Interviewer: What surface does this binder cover? The target is a CBS domain-containing protein from Ferrimonas, possibly just one domain of it, and the binder has 72 residues.

Target sequence: MTRFQKVADYMHPPKVVLAPTQTITDALAIMQQSQAGWAPVVDSRNQLVGVLTEHDLLIDLWCCDYRPSMDLTVQELMQQQVVALSPRDLIRDLAEQICIDVEQVYPTSVMGRATALCSLSLKERVRQSKPAKPHQYPVVENGQLVGTMSRHDLLRALSPLYGESVAKAS

Starting binder sequence: SMSIEEIVEKVIRLANDLKYEFEYINNEETFKELAQEFIKYHDELYKRGYESDEILYYYDIVISIIFKKENQ

Computed backbone of the complex, before any changes:
Amino acid sequence: MTRFQKVADYMHPPKVVLAPTQTITDALAIMQQSQAGWAPVVDSRNQLVGVLTEHDLLIDLWCCDYRPSMDLTVQELMQQQVVALSPRDLIRDLAEQICIDVEQVYPTSVMGRATALCSLSLKERVRQSKPAKPHQYPVVENGQLVGTMSRHDLLRALSPLYGESVAKAS
Amino acid sequence: SMSIEEIVEKVIRLANDLKYEFEYINNEETFKELAQEFIKYHDELYKRGYESDEILYYYDIVISIIFKKENQ
């Protein structure tokens, strides 16, 4: 891996940004219009206060007897425990953290994973999947949302190790 | 041109082939060829805007393998 590649080199401007006071109905409409399954939530000063995913909405519907109140606000459903990146973070360090996470969640043996989940009720299994893995990470500097980065961006950052011929072919 | 479903199946198969190559065979040139192919198809999914928890799982596996391989 290139030891100097940083998150800032591969991050993107936020595509969709939500306010905590928006209703879920408005947030859903914005996310659907942009085909976004994930959105950062910022306050009036652009401070990151959470993230909202389509998975969060599905869990709420499932746990609330399939009759959600769509007048709930983003703040009421958003994930507040958010893993955020810095623009200065190294791509190598992010990849290392993902490697550690994979070994902790998806061990080499398939059988252990299935057994652990089968011992819980369906509702409990859904709750234990929180927080859902984000498709993207918010990138934050001094609390301010400055960008987003996805696993796709990370794979593109890794592509020079294997993909100079792929880049030329495109 | 391939459908999104066909591209997803190809990406999943390549991720599994990379894992098998890394864990059991460890041939450097074969690994590089598989990784180049994986990156090609994953980029096609990105261009089409496809996202799912399933594909994210395989992206994390491949990232993990690339990281481990670079730290041999």

Designer: It covers a largely helical surface. Target residues Ala95, Ile98, Cys99, Leu154, Leu155 and Leu158 form a nonpolar patch, bordered by Lys133, His135, Arg151, His152 and Tyr162. The binder lays its second and third helices across it. All structures and binding effects here are computed predictions, not laboratory measurements.

Interviewer: The first mutant is L56N, in the third helix. How does it fare?

Designer: The predicted effect is strongly negative. Binder Leu56 rests against target Lys133, His135 and Arg151, whereas the asparagine mutant has no reliable bound arrangement. Losing nonpolar contact may matter in this sequence, but there is no trustworthy structure to check. The starting design remains the current lead.

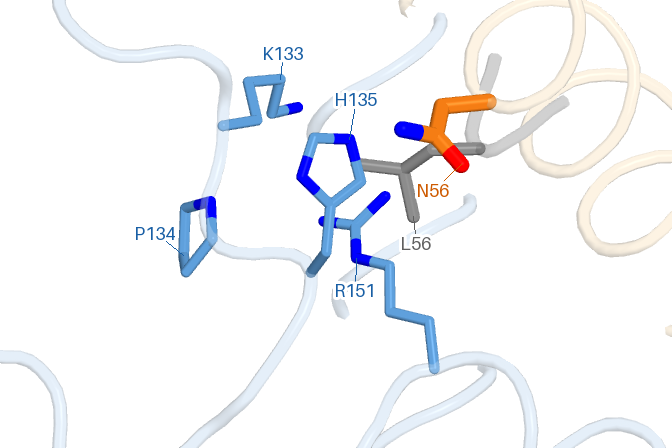
L56N near target Lys133, His135 and Arg151, with the old side chain gray, the new one orange and target residues blue. Each close-up shows one of several predicted models, with close polar atoms joined by dashes; only those that persist from model to model count as bonds in the text.

Interviewer: What about H42A, in the second helix?

Designer: It is predicted to be beneficial. Binder His42 hydrogen-bonds to target His152 and lies against Leu155; alanine only grazes them. Binder Asp43 picks up a hydrogen bond to His152, while binder Ile63 loses contact with target Arg151. Removing the ring may let the aspartate serve as a better partner. This mutant becomes the current lead.

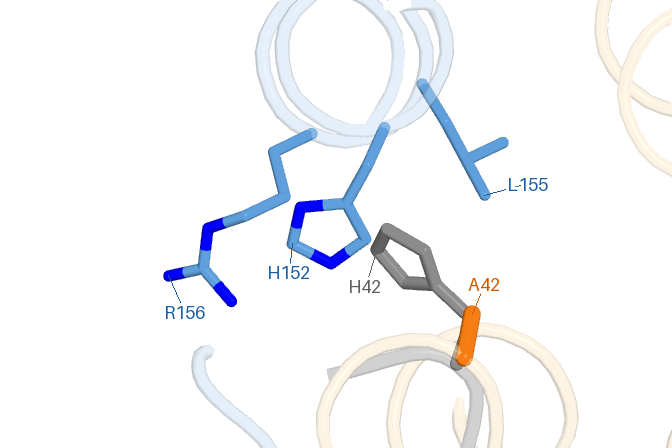
H42A beside target His152, Leu155 and Arg156.

Interviewer: And I39Q, one helical turn away?

Designer: The calculation favors it. Binder Ile39 touches target Ser159. Glutamine keeps that contact, reaches Leu155 and hydrogen-bonds to Tyr162, although binder Phe31 loses touch with that tyrosine. A longer side chain, unbranched near the backbone, may fit better here. The current lead now carries H42A and I39Q.

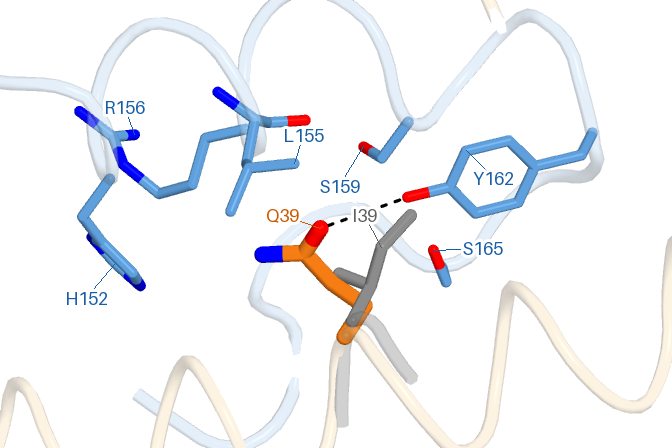
I39Q with target Leu155, Ser159 and Tyr162.

Interviewer: What does D60A do in the third helix?

Designer: It is predicted to be strongly deleterious. In the current lead, binder Asp60 forms salt bridges with target Lys133 and Arg151 and touches Ile98. Alanine retains only contact with Arg151, and the binder shifts. The negative charge probably anchors the helix between those positive side chains, so Asp60 stays.

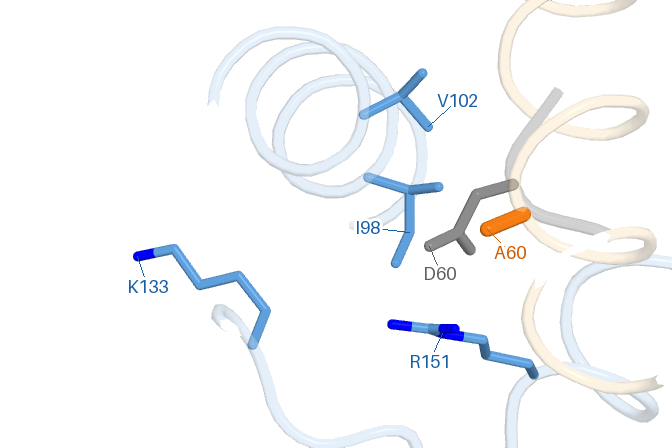
D60A among target Ile98, Lys133 and Arg151.

Interviewer: How about F67M, further along that helix?

Designer: The calculation disfavors it. Binder Phe67 sits on target Ala95, Glu96 and Cys99. Methionine keeps these contacts and adds Leu158, while binder Lys68 loses Cys99. A rigid, flat ring may cover this patch better than a flexible chain, so phenylalanine is retained.

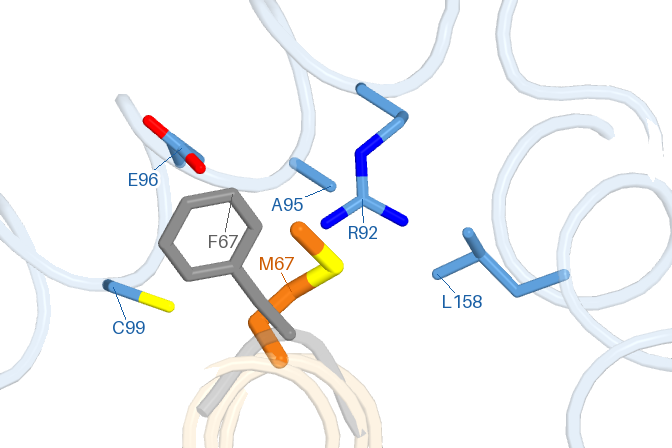
F67M with target Ala95, Glu96, Cys99 and Leu158.

Interviewer: Back in the second helix, what happens with Q39L?

Designer: It is predicted to be neutral. Leucine touches target Leu155 and Tyr162, giving up glutamine's Ser159 contact and its hydrogen bond to Tyr162. That bond therefore looks dispensable, perhaps because nonpolar contact compensates. The current lead keeps Gln39.

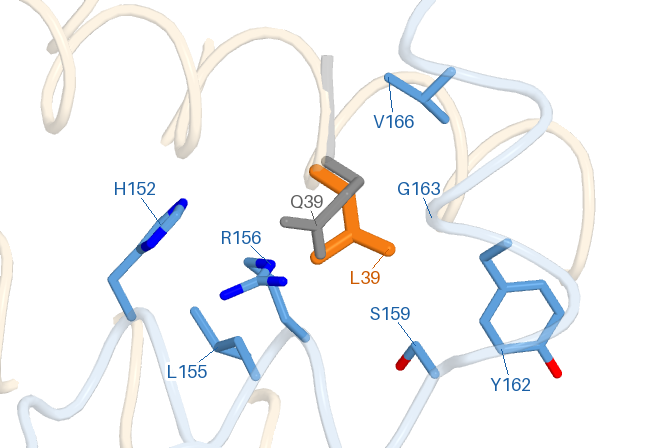
Q39L near target Leu155, Ser159 and Tyr162.

Interviewer: And Q39E at the same position?

Designer: Here the predicted effect is negative. Glutamate hydrogen-bonds to target Ser159 but loses Leu155 and Tyr162, and binder Tyr59 loses target Arg151. Since glutamine and leucine both reach Leu155, I infer that this spot suits an uncharged side chain able to lie on it. The substitution is dropped.

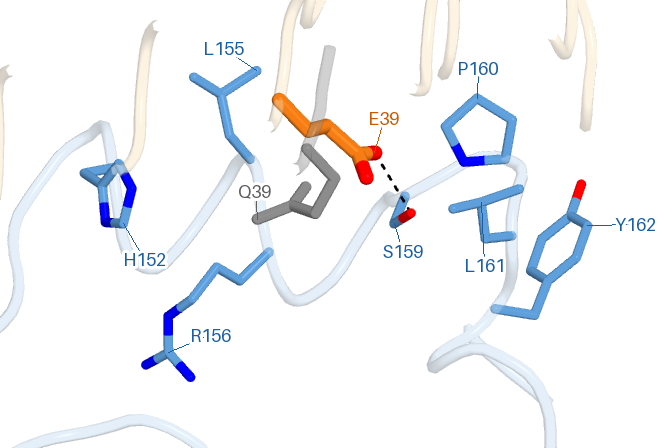
Q39E near target Leu155, Ser159 and Tyr162.

Interviewer: What comes of D60K?

Designer: It is heavily disfavored by the calculation, which finds no dependable way to place the binder. Lysine would put positive charge where aspartate pairs with target Lys133 and Arg151, so repulsion is a likely cause. The current lead is unchanged.

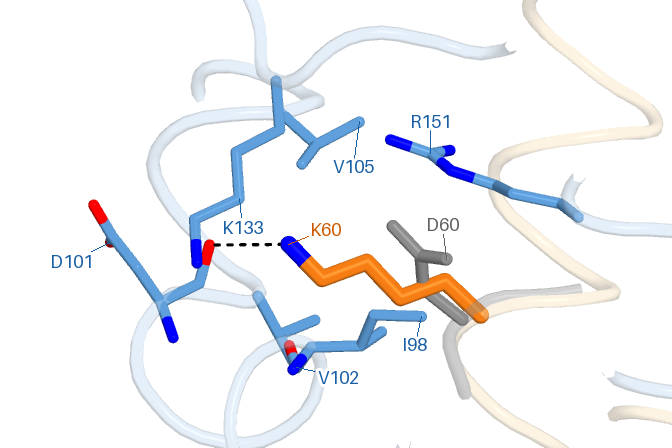
D60K with target Ile98, Lys133 and Arg151.

Interviewer: How does Y57D, in the third helix, compare?

Designer: Its predicted effect is negligible. Binder Tyr57 only brushes target Lys133 in the current lead. Aspartate makes a salt bridge with it, and binder Asn71 gains a hydrogen bond to target Arg92. Charge pairs at an interface's edge compete with water, which may explain the lack of benefit. Tyr57 stays.

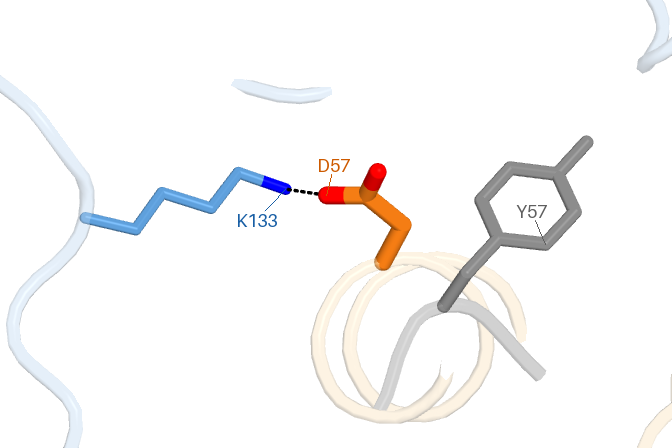
Y57D beside target Lys133.

Interviewer: What about S64P, within that same helix?

Designer: It is predicted to be deleterious. Binder Ser64 contacts target Cys99 and Val102; proline keeps only Cys99. Binder Asp60 also loses target Ile98, Ile63 loses target Ala95, and Gln39 loses its bond to target Tyr162. Proline cannot donate a backbone hydrogen bond and probably distorts the helix, so it is not adopted.

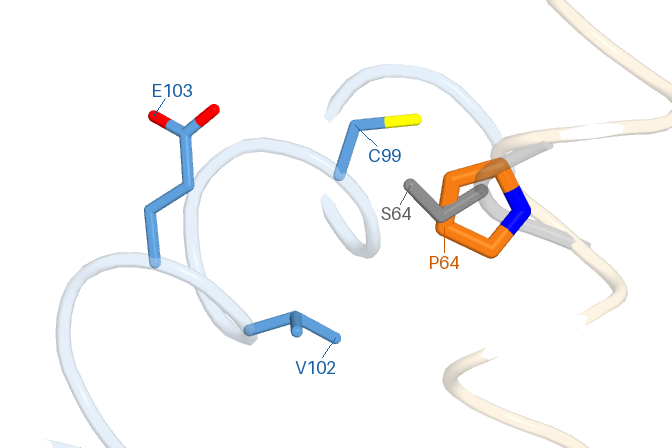
S64P near target Cys99, Val102 and Glu103.

Interviewer: Does I66H, near the end of the helix, change anything?

Designer: The calculation is indifferent to it. Like binder Ile66, histidine lies against target Leu158 and Tyr162. Binder Ala35 loses contact with Tyr162, Gln39 loses its bond to it, and binder Tyr59 loses target Arg151, all without a clear net cost. Isoleucine remains.

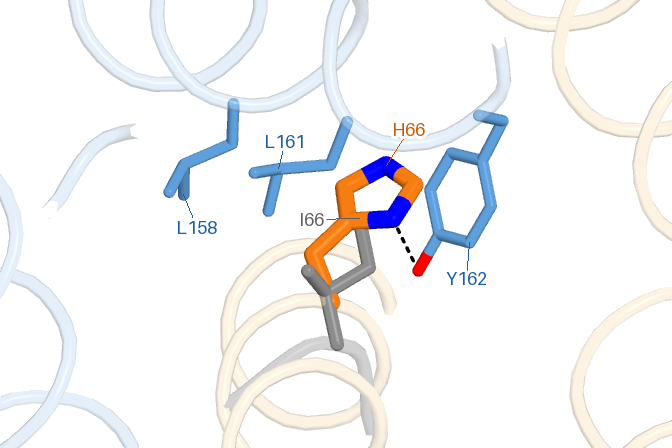
I66H with target Leu158, Leu161 and Tyr162.

Interviewer: And I66V?

Designer: That is also predicted to be neutral. Valine maintains contact with target Leu158 and Tyr162 and adds Leu161. The position seems to accept several shapes that cover this area. The current lead stands.

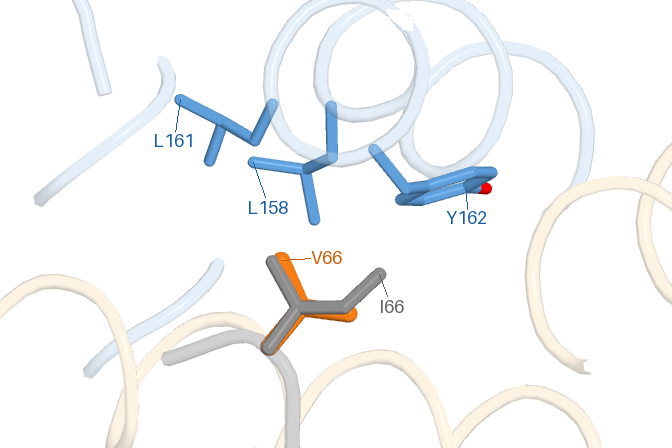
I66V with target Leu158, Leu161 and Tyr162.

Interviewer: What follows from Y59Q, earlier in the third helix?

Designer: The predicted effect is negative, and large. Binder Tyr59 lies across target Arg151 and Leu155, while glutamine scarcely reaches Arg151 and His152. Binder Asn71 gains a bond to target Arg92, and Gln39 loses its bond to target Tyr162. The broad ring probably supplies coverage that glutamine cannot, so tyrosine stays.

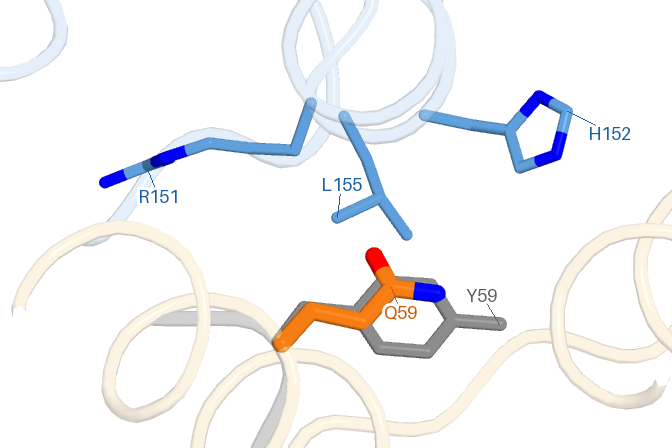
Y59Q near target Arg151, His152 and Leu155, with the old binder superimposed on the new pose.

Interviewer: How does Y46M do, in the second helix?

Designer: It is disfavored by the calculation. Methionine touches target His152, as binder Tyr46 does. The backbone of binder Ala42 gains a hydrogen bond to His152, while Gln39 loses its bond to target Tyr162. These contacts don't clearly explain the decline. Tyr46 is kept.

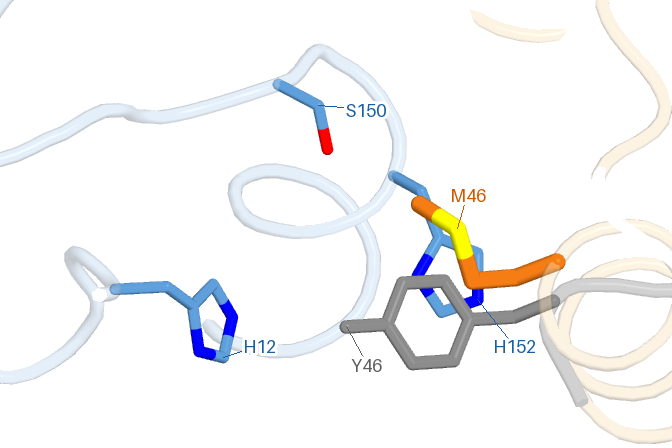
Y46M near target His12, Ser150 and His152.

Interviewer: What about S64I?

Designer: The predicted effect is negative. Isoleucine touches target Cys99 and Val102, just as serine does. Binder Lys68 loses Cys99, though Asn71 gains a bond to target Arg92. A bulky, branched side chain may sit awkwardly in this close approach, so the current lead retains serine.

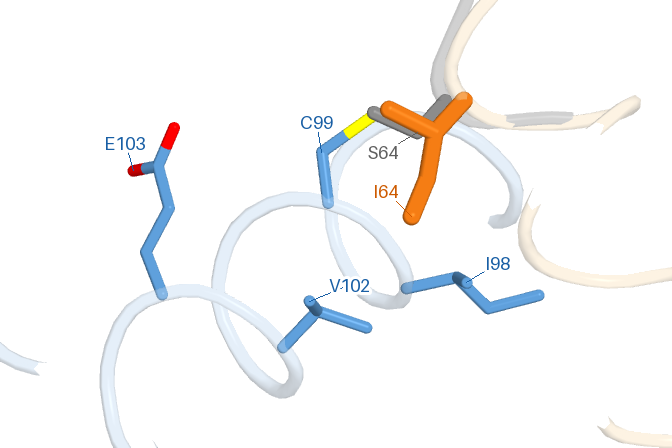
S64I among target Ile98, Cys99, Val102 and Glu103.

Interviewer: And D60V?

Designer: It is predicted to be severely deleterious, with no credible complex emerging. Valine cannot form aspartate's salt bridges to target Lys133 and Arg151. Together with alanine and lysine, it suggests that the negative charge is what matters here. Asp60 stays.

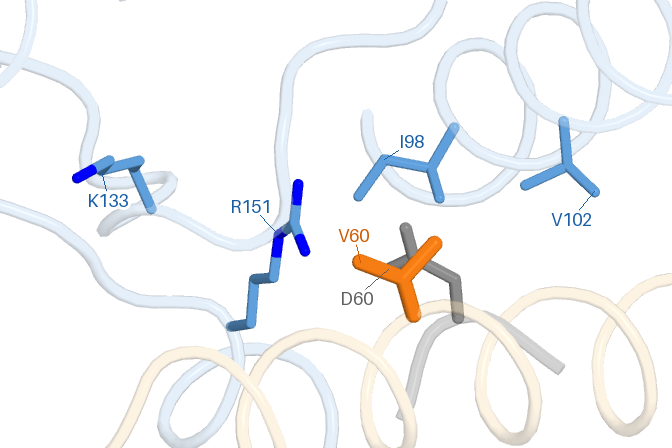
D60V with target Ile98, Lys133 and Arg151.

Interviewer: What does Y46A give?

Designer: A neutral prediction. Alanine still touches target His152, so the tyrosine ring appears unnecessary, and its loss alone cannot explain the methionine result. The current lead is unchanged.

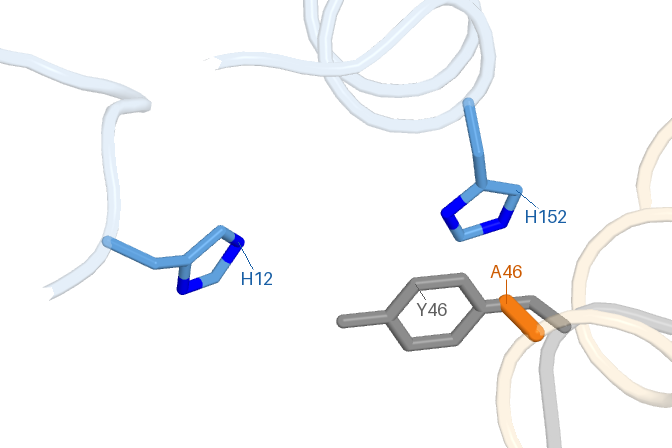
Y46A near target His12 and His152.

Interviewer: What happens when L56N is made in the current lead?

Designer: This time the predicted effect is positive. Binder Leu56 touches target His135 and Arg151; asparagine keeps Arg151 and hydrogen-bonds to the backbone of His135. Binder Phe31 and Lys69 gain contact with target Tyr162, and binder Gln36 with target Gly163, while Gln39 loses its bond to Tyr162.

The same substitution is strongly disfavored in the starting design, which lacks H42A and I39Q. Those may settle the binder so that asparagine can reach the loop, although their separate roles are unresolved. This mutant becomes the current lead.

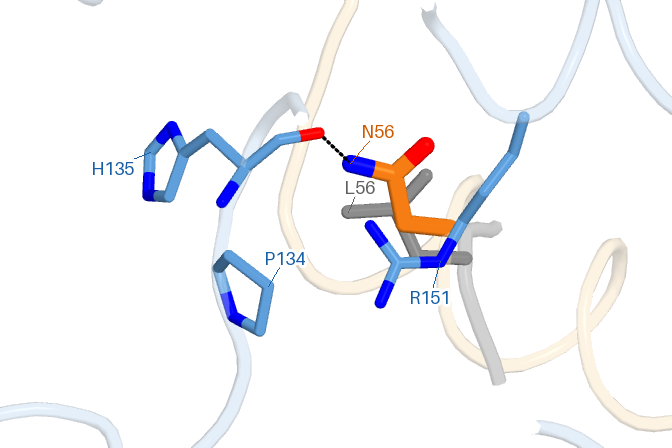
L56N beside target Pro134, His135 and Arg151.

Interviewer: Which design is best overall?

Designer: That one, combining I39Q, H42A and L56N. It is predicted to bind far better than the starting design, and its interface is modelled with confidence.

Final binder sequence: SMSIEEIVEKVIRLANDLKYEFEYINNEETFKELAQEFQKYADELYKRGYESDEINYYYDIVISIIFKKENQ

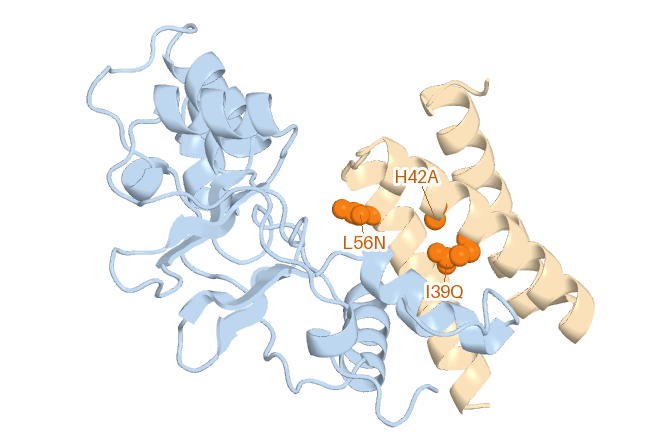
The final complex, with the target pale blue, the binder pale orange and side chains that differ from the start shown as orange spheres.

Interviewer: So what does this target want from a binder?

Designer: The predictions most clearly favor a negative charge at binder position 60, facing target Lys133 and Arg151, and an aromatic ring at 59, over Arg151 and Leu155. Phenylalanine is preferred to methionine at 67, and small serine suits 64. Binder Ile63 occupies the nonpolar patch, though no mutant tests it.

Around that core, they favor alanine at binder position 42, uncharged glutamine or leucine at 39, and asparagine at 56, the last only with H42A and I39Q present. Binder positions 57 and 66 tolerate the changes tried, and 46 accepts alanine but not methionine.

They argue against removing or reversing the charge at 60, glutamine at 59, glutamate at 39, and proline or isoleucine at 64. An added hydrogen bond or salt bridge does not by itself bring a predicted gain.